# A nanobody against a bacterial PTS EIIA type-4 domain

The starting design is a nanobody that sits against a largely helical face of a bacterial PTS EIIA type-4 domain-containing protein. All structures here are computed, so every effect on binding is a prediction and not a measurement.

Target sequence: MVGVIVVTHCRLGEELIAAAKLVVGEELKQFQSVSIDPREGSEEIRNKIIAAIRRVEGRGGILILTDMYGGTPSNISLSFLEEKRIEVITGVNLPMLLKLATYQDNMDLESLAAFITDYGQRNINLASEVLKKRVEKK

Starting nanobody: EVQLVESGGGLVQAGGSLRLSCVASGITLIEGASAWYRQPPGNERDWVATIDDDGAVYADSVKGRFTVSRDNAKNTLYLQMNSLEPEDTATYYCWDAKNKIWGQGTLVTVSS

Modelled complex:
């Protein structure tokens, strides 16, 4: 089973996991959040991520999801990249967590990381463009 | 009985093409994600491509050369392999992620 760690500014990761639990209707196995306070130094943040890694068993590897590319959660999380053991995806969204709940134990780390990245991107839509195409195609 | 059966492997010269098929019975492929893996001689099984209802993703080593697709009516997963290289020599397996089922594999040999 791939372990999932959500590393974000504030409690964003906590709330995303809570929303995912609500939609799924049950607990999410091997999910942990790491909330970053702006006053924390990089070592404090790194130690929180290490502790979260230890709490998930992650026998199939560890997938770290961060809130934004280039932010502190992302930059520190990238230091944990380890081929075939730890992967990092930036720009976490709720669809990613919902799909992870389905495939966390069903894919290896490499394929899961690629699949979730693509799925998260495909679930961002400009609603007016979607509706415009429906009306124009008649 | 639930099974996945690959076919279409064989010997091909470098630069050539092959199309692999994986026919499912006892399950419905479209209900989940399907994938291709390959195992080069004497090596570990490597991920090749994954497809679901919404799209497909590929390993870097095969991007632009391989295309994964599914035919819902035939309950069949396909892998179109173009511009084959000797490094593509492997036994190719299909994987049904929802049911956690492997096929038995089909051998592809690419000669130079």
């Amino acid at each position: 089973m791939v372990g999932v760690i959500v590393v974000t500014h504030c409690r964003l990761g906590e709330e995303l996991i809570a929303a995912a639990k609500l939609v799924v209707g049950e607990e999410l196995k091997q999910f942990q959040s790491v909330s970053i306070d702006p006053r924390e130094g990089s070592e404090e943040i790194r130690n929180k991520i290490i502790a979260a890694i230890r709490r998930v068993e992650g026998r199939g590897g560890i997938l770290i999801l961060t809130d934004m590319y280039g932010g502190t959660p992302s930059n520190i999380s990238l230091s944990f990249l380890e081929e075939k053991r730890i992967e990092v995806i930036t720009g976490v969204n709720l669809p990613m967590l919902l799909k992870l709940a389905t495939y966390q134990d069903n894919m290896d780390l490499e394929s899961l990381a690629a699949f979730i990245t693509d799925y998260g991107q495909r679930n961002i839509n400009l609603a007016s463009e979607v509706l415009k195409k429906r009306v124009e195609k008649k | 009985e639930v099974q996945l059966v690959e076919s279409g492997g064989g010997l091909v010269q470098a630069g050539g093409s092959l199309r692999l098929s994986c026919v499912a019975s006892g399950i419905t492929l479209i209900e989940g994600a399907s994938a291709w893996y390959r195992q080069p001689p004497g090596n570990e099984r490597d991920w090749v491509a994954t497809i679901d209802d919404d799209g497909a993703v590929y390993a870097d080593s095969v991007k632009g050369r391989f295309t994964v697709s599914r035919d819902n009516a035939k309950n069949t997963l396909y892998l179109q392999m173009n511009s084959l290289e000797p490094e593509d020599t492997a036994t190719y397996y299909c994987w049904d992620a929802k049911n956690k089922i492997w096929g038995q594999g089909t051998l592809v040999t690419v000669s130079s």

Numbering runs sequentially along each chain, without an antibody scheme. The binder's CDR1 meets target Y103, while CDR2 covers target A114, F115 and D118 and forms salt bridges with R122. CDR3 lies along the target loop from D105 to M107. In the framework, binder Y37 hydrogen-bonds to target D108 and S111, and binder W47 rests against target E110, S111 and A114.

## 1. D54Q/A97Q

Binder D54, in CDR2, forms a salt bridge with target R122. Binder A97, in CDR3, touches target Y103 and M107 and hydrogen-bonds through its backbone to N106.

Versus the running best, still the starting design, this mutant is probably a far weaker binder. It has no reliable modeled position on the target. Lost charge at 54 or added bulk at 97 could be responsible.

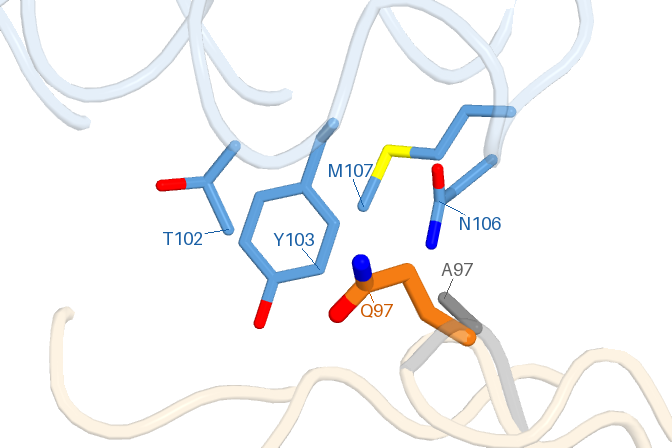
A97Q overlaid on the earlier pose near target T102, Y103, N106 and M107, with the old side chain gray, the new one orange and target residues blue. In every panel, a dashed line is a polar contact in that particular model; only those that persist from model to model count as bonds in the text.

## 2. G55P/V57P

In CDR2, binder G55 grazes target R122, and binder V57 lies against target A114, F115 and D118.

The comparison with the running best predicts much worse binding, and no dependable pose emerges. Proline restricts the backbone and removes an amide hydrogen, so either change may distort the loop.

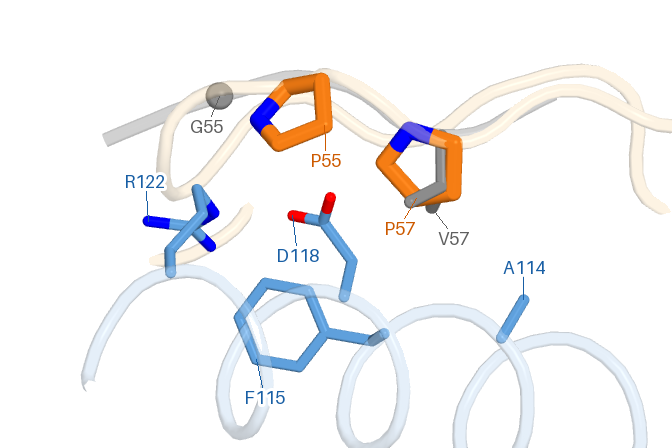
G55P/V57P overlaid on the earlier pose beside target A114, F115, D118 and R122.

## 3. A33L

Binder A33, in CDR1, touches target Y103 and hydrogen-bonds to it through the backbone.

Predicted affinity falls sharply relative to the running best. Leucine reaches target Y103 and M107, but the backbone bond disappears, as do the bonds from binder A97 to target N106 and binder Y37 to target S111. In these surroundings, the larger side chain seems to shift the binder off its polar contacts.

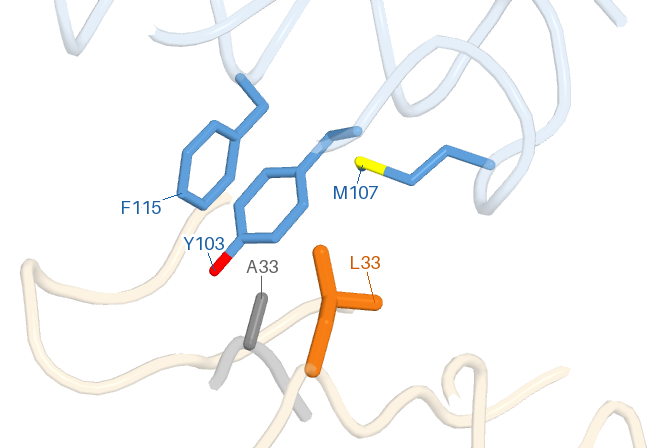
A33L with target Y103, M107 and F115.

## 4. G55M/A97Y

Binder G55 sits at the edge of target R122, while binder A97 meets target Y103, N106 and M107.

Against the running best, this mutant probably binds far more weakly. Methionine spreads over target F115, D118, Y119 and R122, and tyrosine touches Y103, N106 and M107. However, binder Y37, W95 and K100 lose hydrogen bonds to target S111, N106 and D105, respectively. The added surface apparently fails to repay those losses.

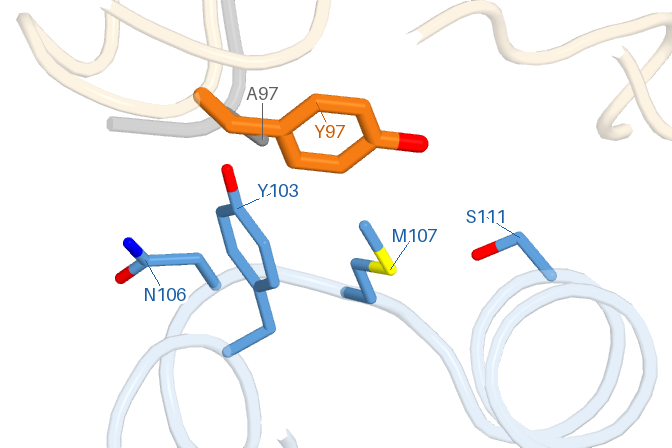
A97Y with target Y103, N106, M107 and S111.

## 5. K100A

Binder K100, in CDR3, forms a salt bridge with target D105, hydrogen-bonds to its backbone and touches N106.

The prediction is much worse than for the running best, and the binder's placement becomes uncertain. Alanine has neither the reach nor the charge of lysine, which suggests that this link helps anchor CDR3.

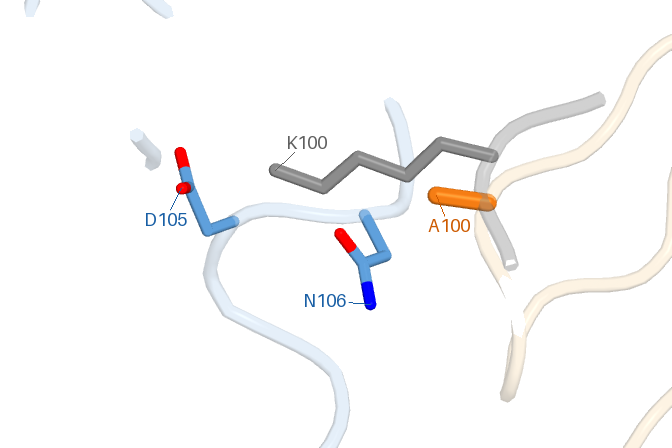
K100A with target D105 and N106.

## 6. D52R

Binder D52, in CDR2, lies against target F115 and pairs with R122.

Expected affinity drops steeply from that of the running best, with no trustworthy pose. The change puts a long, positive side chain near target R122 and K99, so repulsion and crowding are plausible causes.

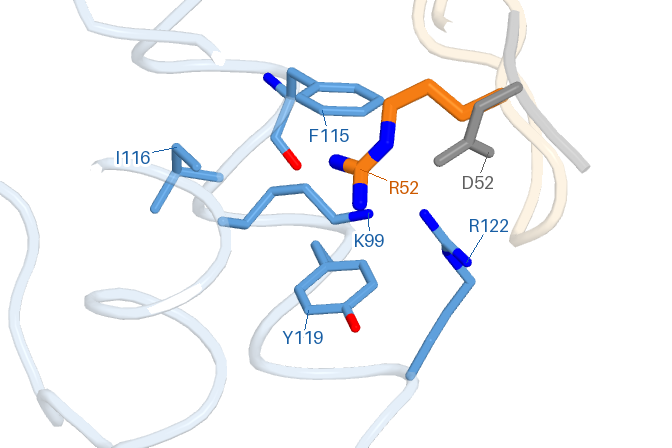
D52R overlaid on the earlier pose among target K99, F115, I116, Y119 and R122.

## 7. A97Y

This change comes alone, at the binder alanine that touches target Y103 and M107 and bonds to N106.

Versus the running best, the mutant is probably much the weaker binder. Tyrosine keeps the backbone bond to target N106, and binder D52 and D54 gain salt bridges to target K99. Yet binder Y37, W95 and K100 lose the same hydrogen bonds as in mutant 4. A97Y alone is enough to do this, likely because a bulky residue displaces CDR3.

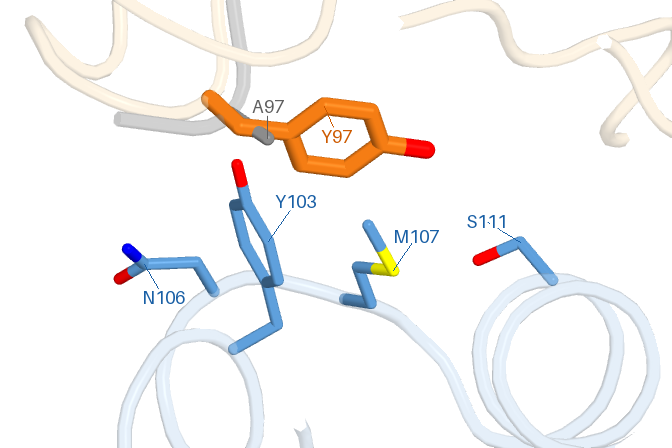
A97Y with target Y103, N106, M107 and S111.

## 8. W95K

Binder W95, in CDR3, hydrogen-bonds to the backbone of target N106.

Modeled binding comes out far worse than for the running best. Lysine finds no lasting partner, and the bonds from binder Y37 to target S111 and binder K100 to the D105 backbone vanish. The tryptophan ring may support the neighboring binder structure.

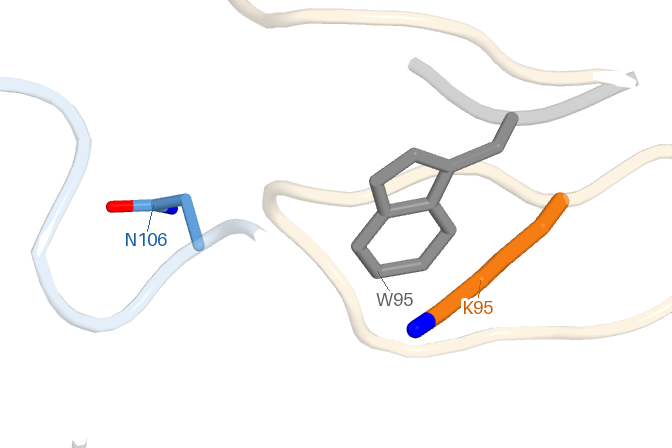
W95K with target N106.

## 9. G32Y

Binder G32, in CDR1, makes only glancing contact with target Y103.

Predicted affinity rises relative to the running best, and G32Y is carried forward. Tyrosine lies against target T102, Y103 and N106, hydrogen-bonding to N106 and the T102 backbone. Binder D52 gains a salt bridge to target K99 and a hydrogen bond to Y103, and binder T50 reaches target M107. The ring probably fills unused space, outweighing the loss of binder Y37's bond to target S111 and binder A97's contact with target Y103.

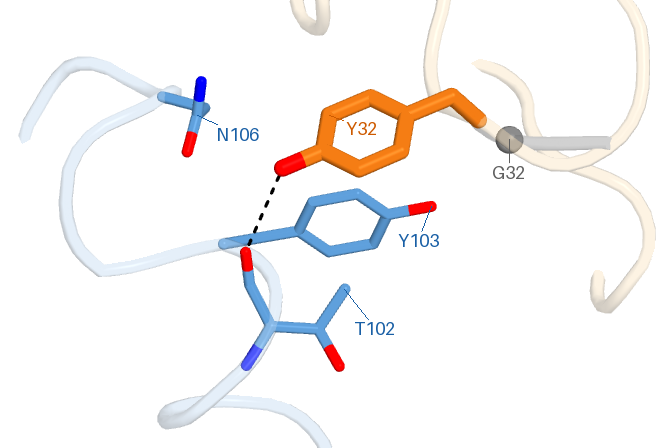
G32Y with target T102, Y103 and N106.

## 10. A33L/G55Q

Binder A33 makes its backbone bond to target Y103, and binder G55 brushes target F115 and R122.

Compared with the running best, which now carries Y32, this mutant probably binds far more weakly. Glutamine hydrogen-bonds to target D118 and the F115 backbone, but binder D54 loses target K99 and Y119. Binder L33 again lacks the backbone bond to target Y103. Mutant 3 makes leucine the likelier cause, though this pair cannot establish that.

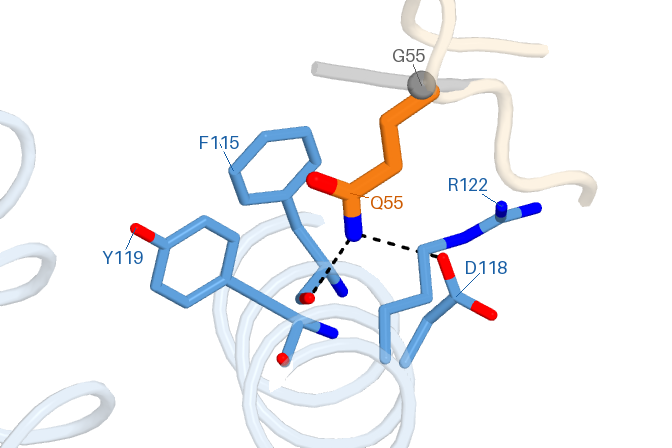
G55Q with target F115, D118, Y119 and R122.

## 11. Y32W/G55Q

Binder Y32 hydrogen-bonds to target T102 and N106 and touches Y103. Binder G55 only skims target F115 and R122.

The prediction is about equivalent to that for the running best, which stays in place. Tryptophan covers the same residues without tyrosine's hydrogen bonds, while glutamine bonds to target F115 and D118. Binder T50 loses target M107 and F115, and binder D52 loses target K99. Gains and losses may cancel, or each change may matter little.

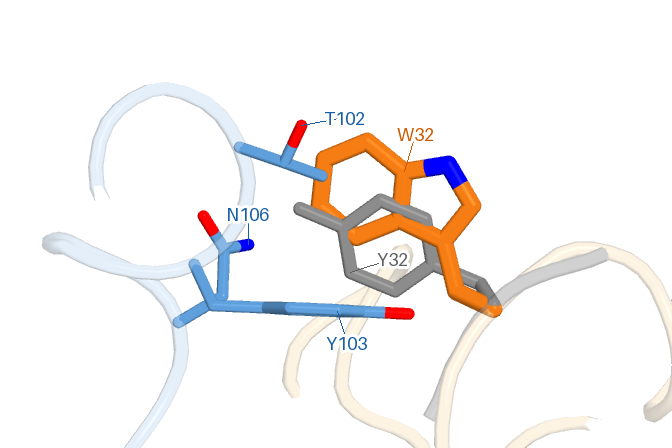
Y32W with target T102, Y103 and N106.

## 12. Y32W/A33L

These neighboring binder residues both touch target Y103, and Y32 also bonds to target T102 and N106.

Expected affinity is greatly decreased relative to the running best. Tryptophan no longer reaches target T102, leucine touches Y103 and M107, and neither makes a hydrogen bond to the target. Binder T50 also loses target F115. Enlarging both residues may prevent CDR1 from seating closely.

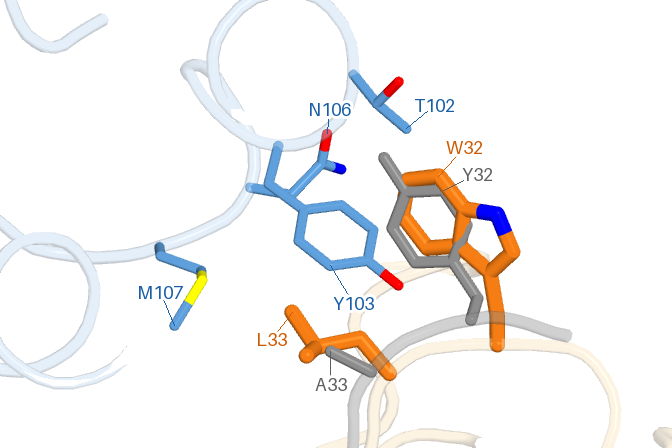
Y32W/A33L with target T102, Y103, N106 and M107.

## 13. V57N

Binder V57 rests on the target helix at A114, F115 and D118.

Versus the running best, this mutant is probably a far weaker binder, and its pose is unresolved. Asparagine is similar in size but polar, so it likely suits the nonpolar surface of target A114 and F115 poorly.

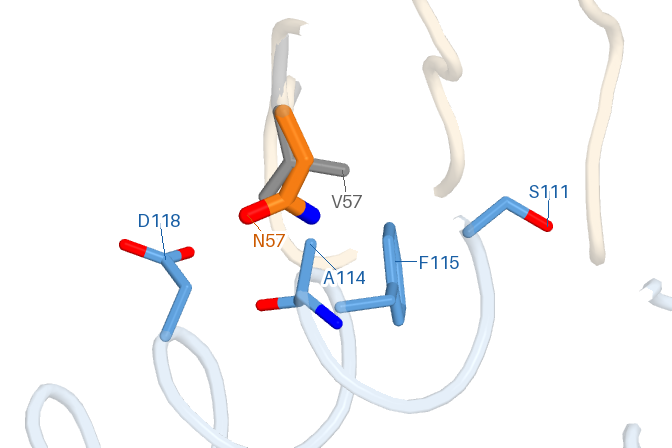
V57N overlaid on the earlier pose beside target S111, A114, F115 and D118.

## 14. T50I/W95N

Binder T50, in CDR2, touches target M107 and F115. Binder W95 now has only slight contact with target N106.

Modeled binding is worse than for the running best. Isoleucine meets target S111 and F115, while asparagine holds no stable contact. Binder Y32 loses its packing against target T102 and Y103, and binder Y37 its bond to target D108. A supporting role for W95 would fit both this result and mutant 8, but the changes cannot be separated.

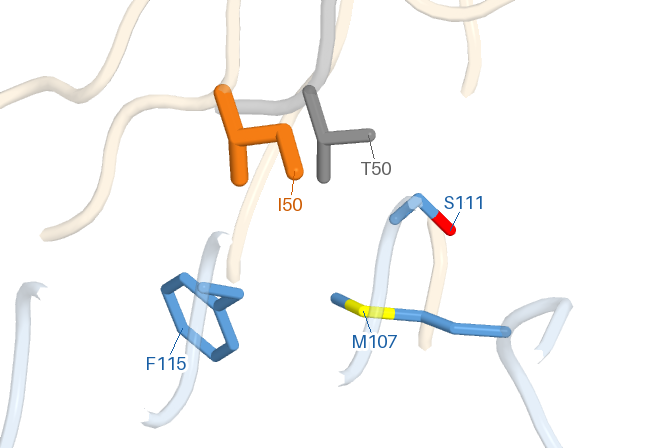
T50I with target M107, S111 and F115.

## 15. A33L/T50L

Binder A33 touches and bonds to target Y103, while binder T50 contacts target M107 and F115.

Predicted affinity increases relative to the running best, and both changes are kept. Binder L33 now retains the backbone bond to target Y103 and extends across M107 and F115. Binder L50 meets target S111 and F115, and binder Y37 regains its bond to S111, although binder D46 comes near the like-charged target E110.

Every mutant with L33 beside T50 lost that backbone bond, so L50 may let L33 settle into a shared nonpolar patch. T50L is never tested alone, leaving its own contribution unknown.

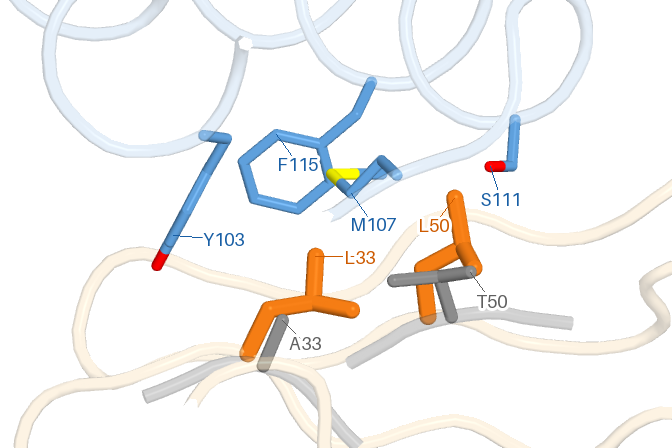
A33L/T50L with target Y103, M107, S111 and F115.

## What this target wants from a binder

The best design overall is G32Y/A33L/T50L, with a confidently modeled interface and stronger predicted binding than the start.

Final nanobody: EVQLVESGGGLVQAGGSLRLSCVASGITLIEYLSAWYRQPPGNERDWVALIDDDGAVYADSVKGRFTVSRDNAKNTLYLQMNSLEPEDTATYYCWDAKNKIWGQGTLVTVSS

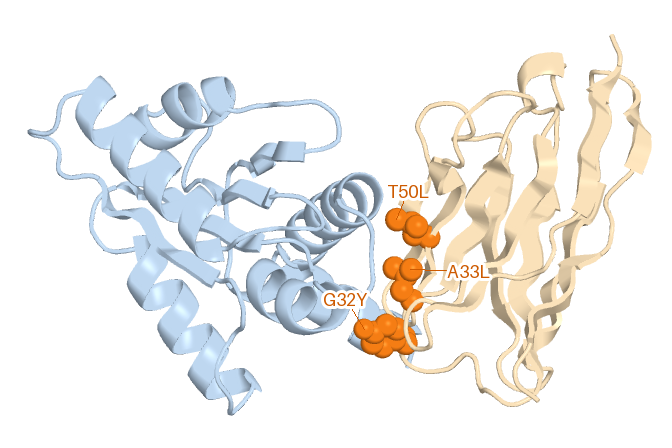
The final complex, with the target pale blue, the binder pale orange and side chains that differ from the start as orange spheres.

The predictions favor a nonpolar center over target Y103, M107, A114 and F115, supplied by binder L33 and L50 together, with V57 alongside. At binder position 32, they favor tyrosine, which covers target Y103 while bonding to T102 and N106.

Around this center, they favor complementary charge: acidic binder residues at 52 and 54 near target K99 and R122, and lysine at 100 for target D105. CDR3 appears to need a small residue at 97 and tryptophan at 95. In the framework, binder Y37 bonds to target D108 and S111, W47 lies on the target helix, and E44 pairs with target K84, though none of these is tested by mutation.

The predictions argue against bulk at binder position 97, arginine at 52, asparagine at 57, paired prolines at 55 and 57, and leucine at 33 while 50 remains threonine. Larger side chains appear to help when the backbone bond to target Y103 and the grip on the D105–N106 loop survive.